# Recognition of an Amphiplicatus host attachment protein by a minibinder

The surface covered by the binder in this study was mostly loop. On the target, a host attachment protein from Amphiplicatus, it included short pieces of strand and an extended segment running from small and nonpolar residues into charged ones. The binder was a helical protein of 63 residues.

Target sequence: MPTKHKFAFATFDGAAAQAFLVERADRRLTPLAGFPMAGEKKPEFSDQPGRAFSSADQRRSAAEPRSDHEKLIEREFVQKVAARLEELRSQKAFEKLIVAAGPRALGYWRDVAPAALSGVVAKELASDYATMDQNALMPHVEKALEG

Starting binder: SNRYFYFLLRVLYQIVKDQGDPAQYRQVKRLVFAYARRAGGREGRRLLRAARRTVRRLERAAQ

Structure prediction before any mutation:
């Protein structure tokens, strides 16, 4: 009798998260309860005005780094994502988890994920697919399961 | 790109589809319009039109 784990696939950044039950036989992703999730994020302004600068001011550099407040918001968002996934794990919605997130979000995840949840993570991918639609996401999920 | 904005619209849809918490719907709706207003200019006007179309459709479907 084949042993078949129920796999979930979660992908997130500091402001967006998706998580799915992977239905391999149907090649389908079914959203887990409570997903997708959204947090706060500022847009990138495409026509931000350039400053008129004197020659002495040419040292001004690129956009300001992310503030401590923004980092806290992102960390708290990832904590909420982890908490929801732990609730689902405890309810047996999945048995194994694949996580795909960029390096910053993975850092928050490692700090905030409960031990029981971390214990069922089969693979971490340093890839941010947080806002990718399901059709585009499916090939990445399938590739991750082949390992 | 505006992937986050369109992701927020998918979140609104999912909340309606799941008959989810109205307070959560209102919060995500605020995020949608705040993003579009902050984007500004022609891009912001385009995002506002998309947001209004989606919200109108979702709220009619919830009647």
């Amino acid at each position: 009798m084949p042993t078949k784990h129920k796999f979930a696939f979660a992908t997130f950044d500091g402001a967006a998260a998706q998580a799915f039950l992977v239905e391999r036989a149907d090649r389908r992703l079914t959203p887990l309860a409570g997903f997708p999730m959204a947090g706060e994020k500022k847009p990138e302004f495409s026509d931000q005005p350039g400053r008129a600068f004197s020659s002495a001011d040419q040292r001004r550099s690129a956009a300001e780094p992310r503030s401590d407040h923004e980092k806290l918001i992102e960390r708290e968002f990832v904590q909420k994502v982890a908490a929801r996934l732990e609730e689902l794990r405890s309810q047996k919605a999945f048995e194994k988890l694949i996580v795909a997130a960029g390096p910053r979000a993975l850092g928050y995840w490692r700090d905030v994920a409960p031990a029981a949840l971390s214990g069922v993570v089969a693979k971490e991918l340093a890839s941010d697919y947080a806002t990718m639609d399901q059709n585009a996401l499916m090939p990445h999920v399938e590739k991750a399961l082949e390992g | 790109s505006n992937r986050y904005f369109y992701f927020l619209l998918r979140v609104l849809y999912q909340i309606v589809k799941d008959q989810g918490d109205p307070a959560q719907y209102r919060q995500v709706k605020r995020l949608v319009f705040a993003y579009a207003r902050r984007a500004g200019g022609r891009e912001g006007r385009r995002l506002l039109r998309a947001a209004r179309r989606t919200v109108r459709r979702l709220e009619r479907a919830a009647q």

All structures and effects on binding were computed, not measured, and may be mistaken.

Initially, the binder's first helix placed Y4 against target A15 and K41, and F7 among target A16, Q18, P36, M37, A38 and T131. Its second helix lay along target E40, K42 and P43. Every mutation was in the binder, and each mutant was compared with the parent sequence, the best design at that point.

## R3T, F7M and Y35F

This mutant was expected to be a much weaker binder, and it had no reliable docked arrangement. R3 had only grazed target T131, and Y35 had rested on target P43. Replacing the broadly engaged ring of F7 with flexible methionine was a plausible cause, although the three effects could not be separated.

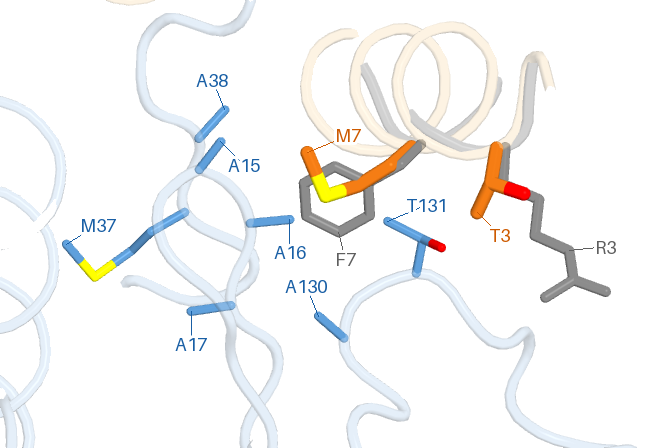
F7M and R3T overlaid on the parent's pose near target A16, M37, A38 and T131, with old side chains gray, new ones orange and target residues blue. Here and below, any dashes link polar atoms that lie close in one sampled model; the text goes by what most predictions agree on, which may be fewer bonds.

## Y4E and Y35N

The modelled interaction became far weaker with this pair, leaving the binder's position uncertain. Y4 had packed against target A15 and K41 and hydrogen-bonded to the backbone of target G39. Neither glutamate nor asparagine offers a broad aromatic face, so packing may have suffered on both helices.

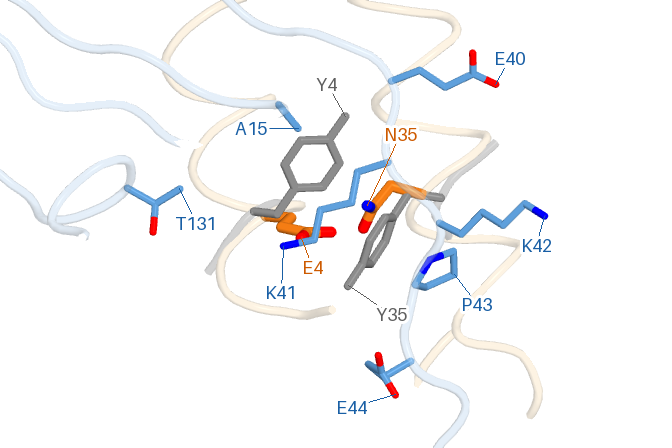
Y4E and Y35N overlaid on the parent's pose beside target A15, K41 and P43.

## R3A, Y35Q and A39E

A much weaker binder was predicted here too, with no dependable pose. R3 and A39 had made only glancing contacts. Glutamine removed the ring lying on target P43, while glutamate brought a negative charge near target E44, and either could have been costly.

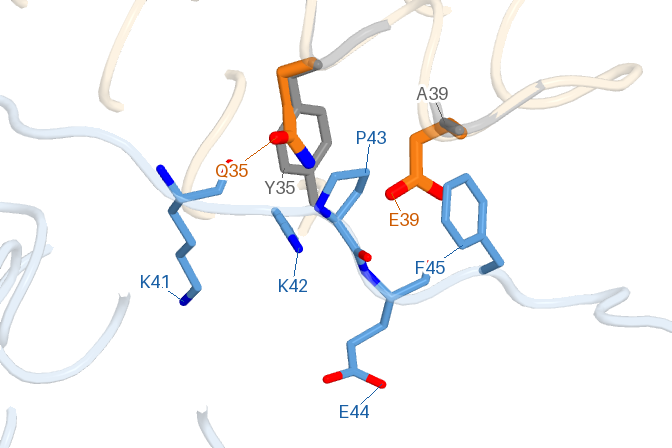
Y35Q and A39E overlaid on the parent's pose along target K42, P43 and E44.

## R10H, V11A and V55A

These mutations greatly weakened the modelled interaction, and no convincing complex emerged. R10 had hydrogen-bonded to the backbone of target T131, which the shorter histidine may have been unable to reach. V11 had packed on target P36, whereas V55, in the third helix, had no steady target contact.

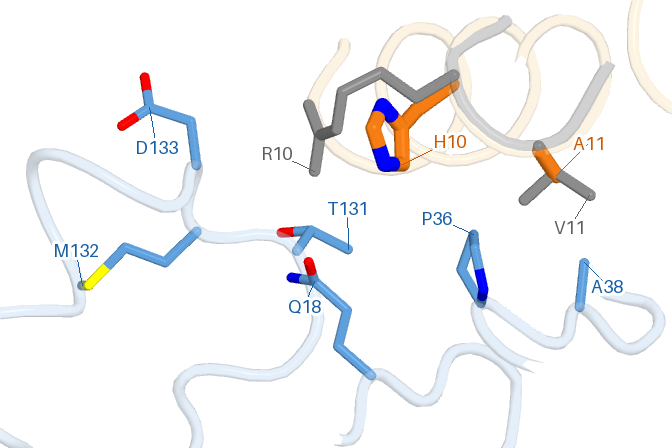
R10H and V11A overlaid on the parent's pose near target P36, T131 and D133.

## R3W, Y4N and L8I

The mutant was expected to bind far more weakly and could not be placed with confidence. R3 and L8 had merely brushed target T131 and A38, respectively. Loss of the Y4 ring from target A15 and K41 seemed the likeliest explanation, though the bulky tryptophan may also have interfered.

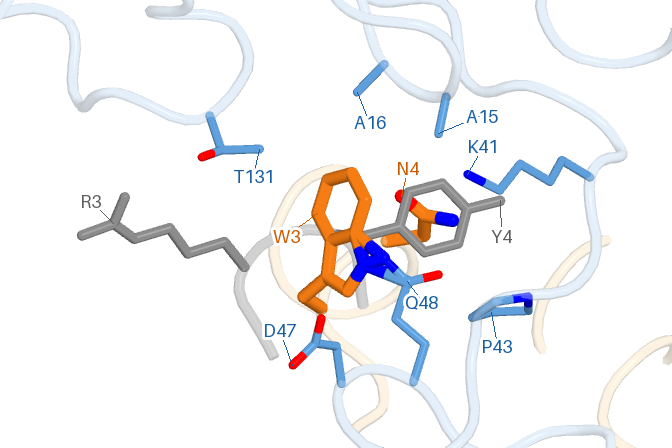
Y4N and R3W with target A15, K41 and T131.

## Q14L and I15V

The modelled interaction grew stronger, and this mutant became the parent sequence. L14 packed on target P36 as Q14 had, while neither residue at position 15 made steady contact. Leucine probably suited the nonpolar proline ring better than a polar amide did, but it was not tested alone.

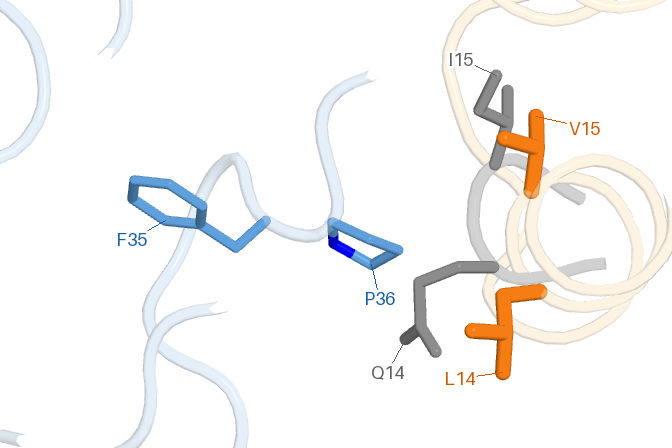
Q14L and I15V beside target F35 and P36.

## R10Y, D18Y and L31Q

Together, these gave what was expected to be a much weaker binder. R10 had bonded to the target T131 backbone and packed on target D133, but Y10 only skimmed target Q18 and Q134. Y18 gained a faint contact with target P31. L31 had packed along target A38, G39 and E40, whereas polar Q31 scarcely reached the last two. Binder Y35 also lost contact with target K42.

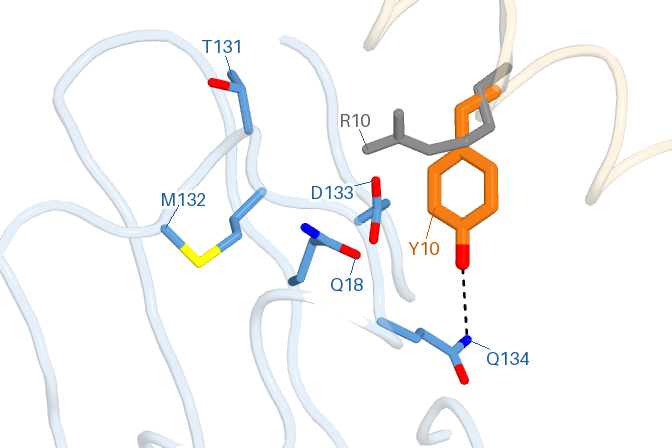
R10Y among target Q18, T131, D133 and Q134.

## V11A, D18Y and A39R

This combination strengthened the modelled interaction and was carried forward. A11 still packed on target P36, and Y18 lay on target T30 and P31, where D18 had made no steady contact. R39 kept alanine's contact with target P43, reached target F45 and hydrogen-bonded to the backbone of target E44.

Binder Q24 also gained hydrogen bonds to the backbone of target G34 and P36, although Y35 lost its packing on target K42. Perhaps the smaller alanine let the helices settle closer while the larger residues extended the interface. Evidently V11A and D18Y, both present in earlier losses, could be accommodated in this setting.

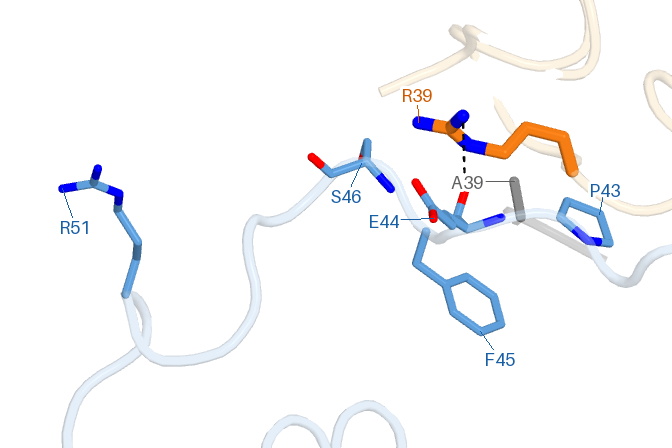
A39R beside target P43, E44 and F45.

## F7L and L31Y

A far weaker binder was predicted, with no trustworthy pose. Leucine may have failed to fill the space F7 occupied among target A16, Q18, P36 and T131. Alternatively, tyrosine may have been too large to replace L31 against target A38, G39 and E40.

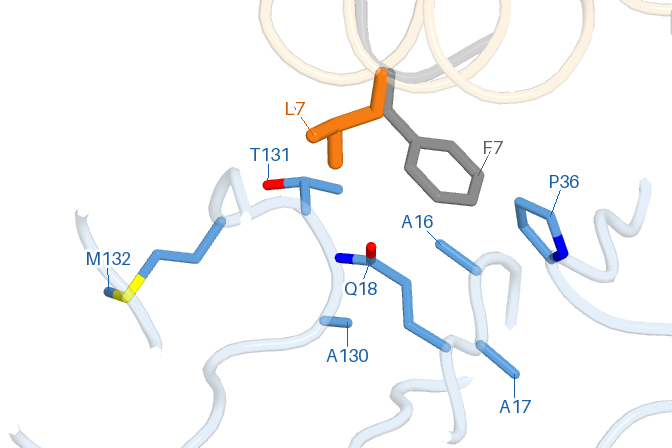
F7L overlaid on the parent's pose among target A16, Q18, P36 and T131.

## Y4F and R38I

The modelled interaction weakened sharply, and the docking became unreliable. Phenylalanine lacked the hydroxyl with which Y4 could bond to the target G39 backbone. Isoleucine replaced the long arginine resting on target P43 with a short, branched chain less favorable to a helix. This pair alone could not show which mattered.

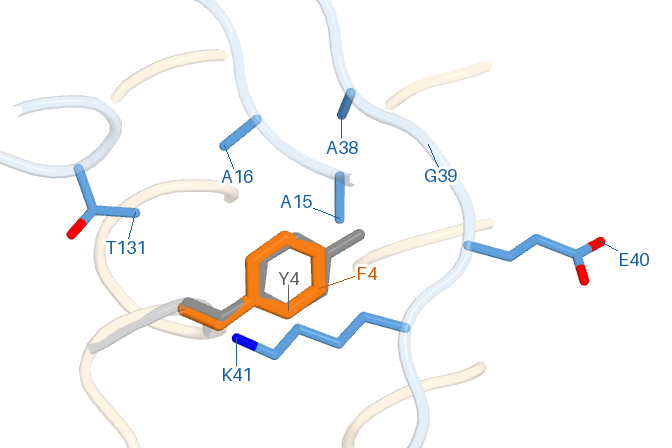
Y4F overlaid on the parent's pose near target A15, G39 and K41.

## R10Y and Y35F

Predicted binding was essentially unchanged, so the parent sequence stayed. Y10 packed on target D133 as arginine had, exchanging a backbone hydrogen bond at target T131 for one at Q134. F35 packed on target K42 and P43 but lost tyrosine's bond to the target E44 backbone. Binder L31 also lost contact with target G39.

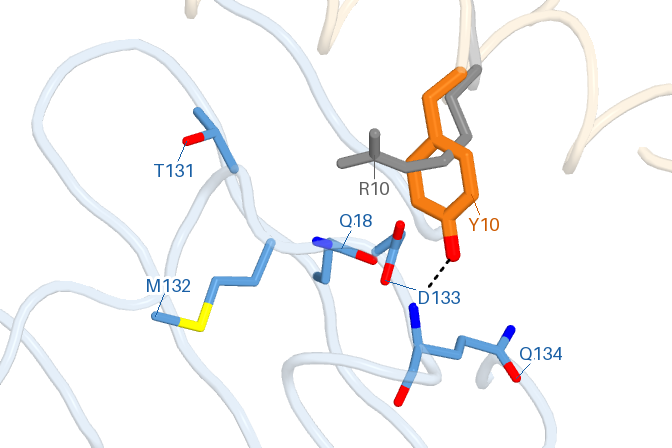
R10Y with target T131, D133 and Q134.

## R10Y and V28I

This mutant was expected to be a stronger binder and became the parent sequence. Y10 again packed on target D133 and bonded to the backbone of target Q134. I28 just reached target P36, which V28 had not steadily contacted.

The contacts explained the gain poorly: binder L31 lost target G39, Y35 lost its bond to target E44, and R38 approached the like charge of target K42. Relative to the preceding mutant, either adding I28 or keeping Y35 could have made the difference.

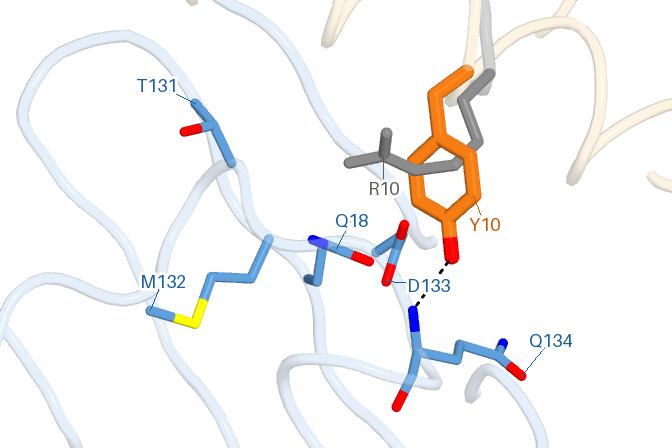
R10Y near target Q18, D133 and Q134.

## F7Y and Y10H

The modelled interaction became weaker. Y7 gained hydrogen bonds to the backbone of target A17 and M37 but lost phenylalanine's packing on target P36. H10 made no steady contact, giving up target D133 and Q134. The new bonds, and the end of binder R38's close approach to target K42, apparently did not compensate.

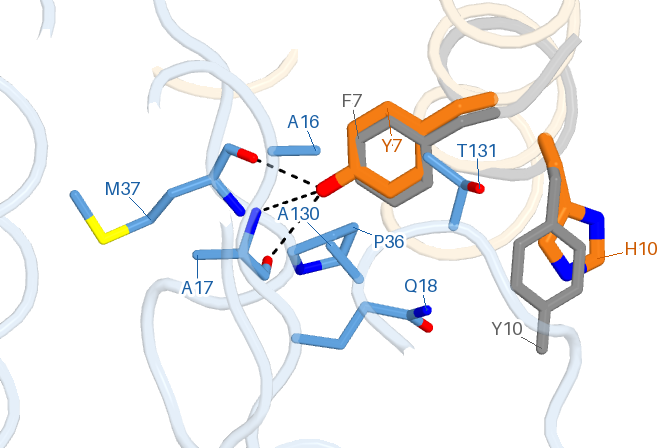
F7Y and Y10H with target A17, P36, M37 and T131.

## F7Y and Y10V

This pair was also expected to give a weaker binder. Y7 formed the same two bonds and this time retained target P36, but V10 made no steady contact. Binder L31 regained target G39, while Q24 lost a bond to the target F35 backbone. Both Y7 mutants suggested that position 10 needed reach, although burying a hydroxyl at position 7 might have carried its own cost.

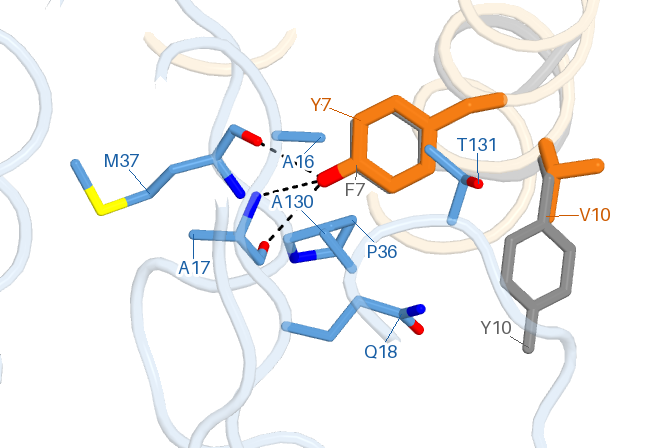
F7Y and Y10V with target A16, A17, P36 and M37.

## I28V and L31A

Shortening these side chains weakened the modelled interaction. V28 lost the light touch on target P36, and A31 only grazed target A38, where leucine had packed on both A38 and E40. The second helix probably needed more nonpolar bulk to meet this loop.

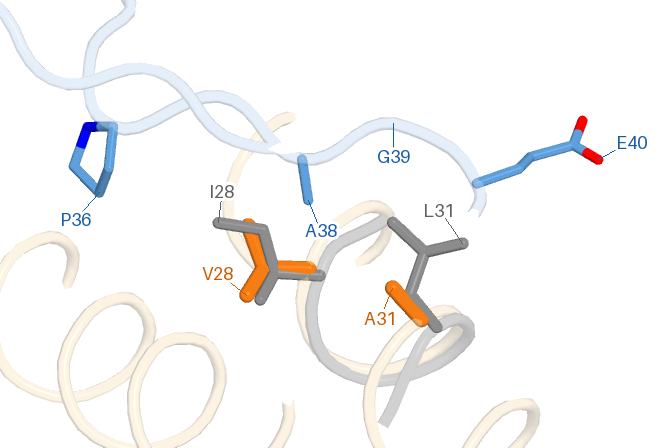
L31A and I28V opposite target P36, A38 and E40.

## Y4F and R39K

The modelled interaction stayed about the same, and the parent sequence was retained. F4 lost the bond to target G39 but packed on target A15, A16 and K41. K39 kept target P43, lost F45 and bonded to the backbone of E44. The Y4 hydroxyl thus seemed dispensable here, casting suspicion on R38I in the earlier pairing with Y4F.

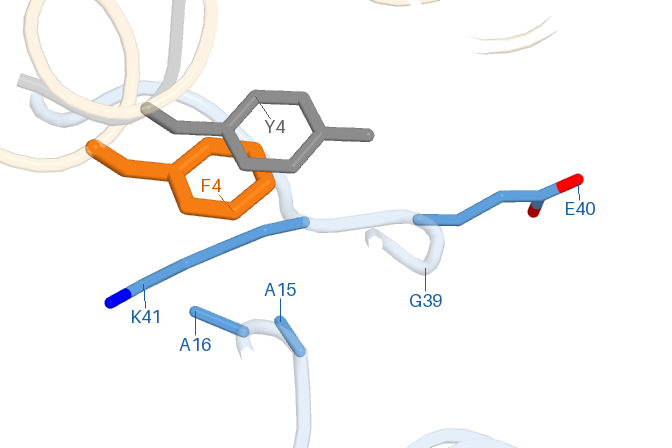
Y4F beside target A15, A16, G39 and K41.

## The final design

The best design carried R10Y, V11A, Q14L, I15V, D18Y, V28I and A39R. It had a confidently modelled interface and was expected to be a much stronger binder than the starting sequence.

Final binder: SNRYFYFLLYALYLVVKYQGDPAQYRQIKRLVFAYARRRGGREGRRLLRAARRTVRRLERAAQ

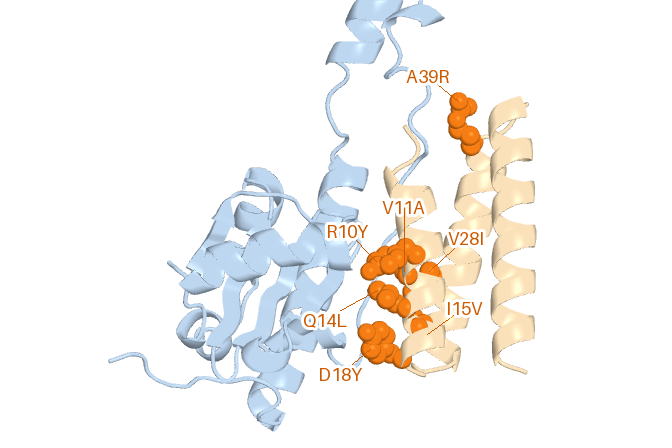
The whole final complex, with the target pale blue, the binder pale orange and side chains differing from the start as orange spheres.

## What the target asked of a binder

Because mutations always came in groups, individual preferences remained inferences. On the binder's first helix, the predictions favored an aromatic ring at position 4 against target A15 and K41, and phenylalanine at 7 among target A16, Q18, P36 and T131. They favored a long hydrogen-bonding residue at 10, tyrosine or arginine, near target D133. Nonpolar A11, L14 and V15 covered target P36, and Y18 extended the contact to target T30 and P31.

On the second helix, the favored arrangement had Q24 bonding to the backbone of target G34 through P36, isoleucine at 28, and leucine at 31 against target A38 and E40. Around target P43, it had an aromatic ring at 35, arginine at 38, and arginine or lysine at 39.

The predictions disfavored combinations that removed the rings at 4, 7 or 35, shortened residues 10 or 38, or placed glutamate at 39. Smaller, polar and bulkier replacements for L31 all appeared in mutants expected to bind more weakly. Extra hydrogen bonds at position 7 did not secure a stronger modelled interaction when contacts elsewhere were lost.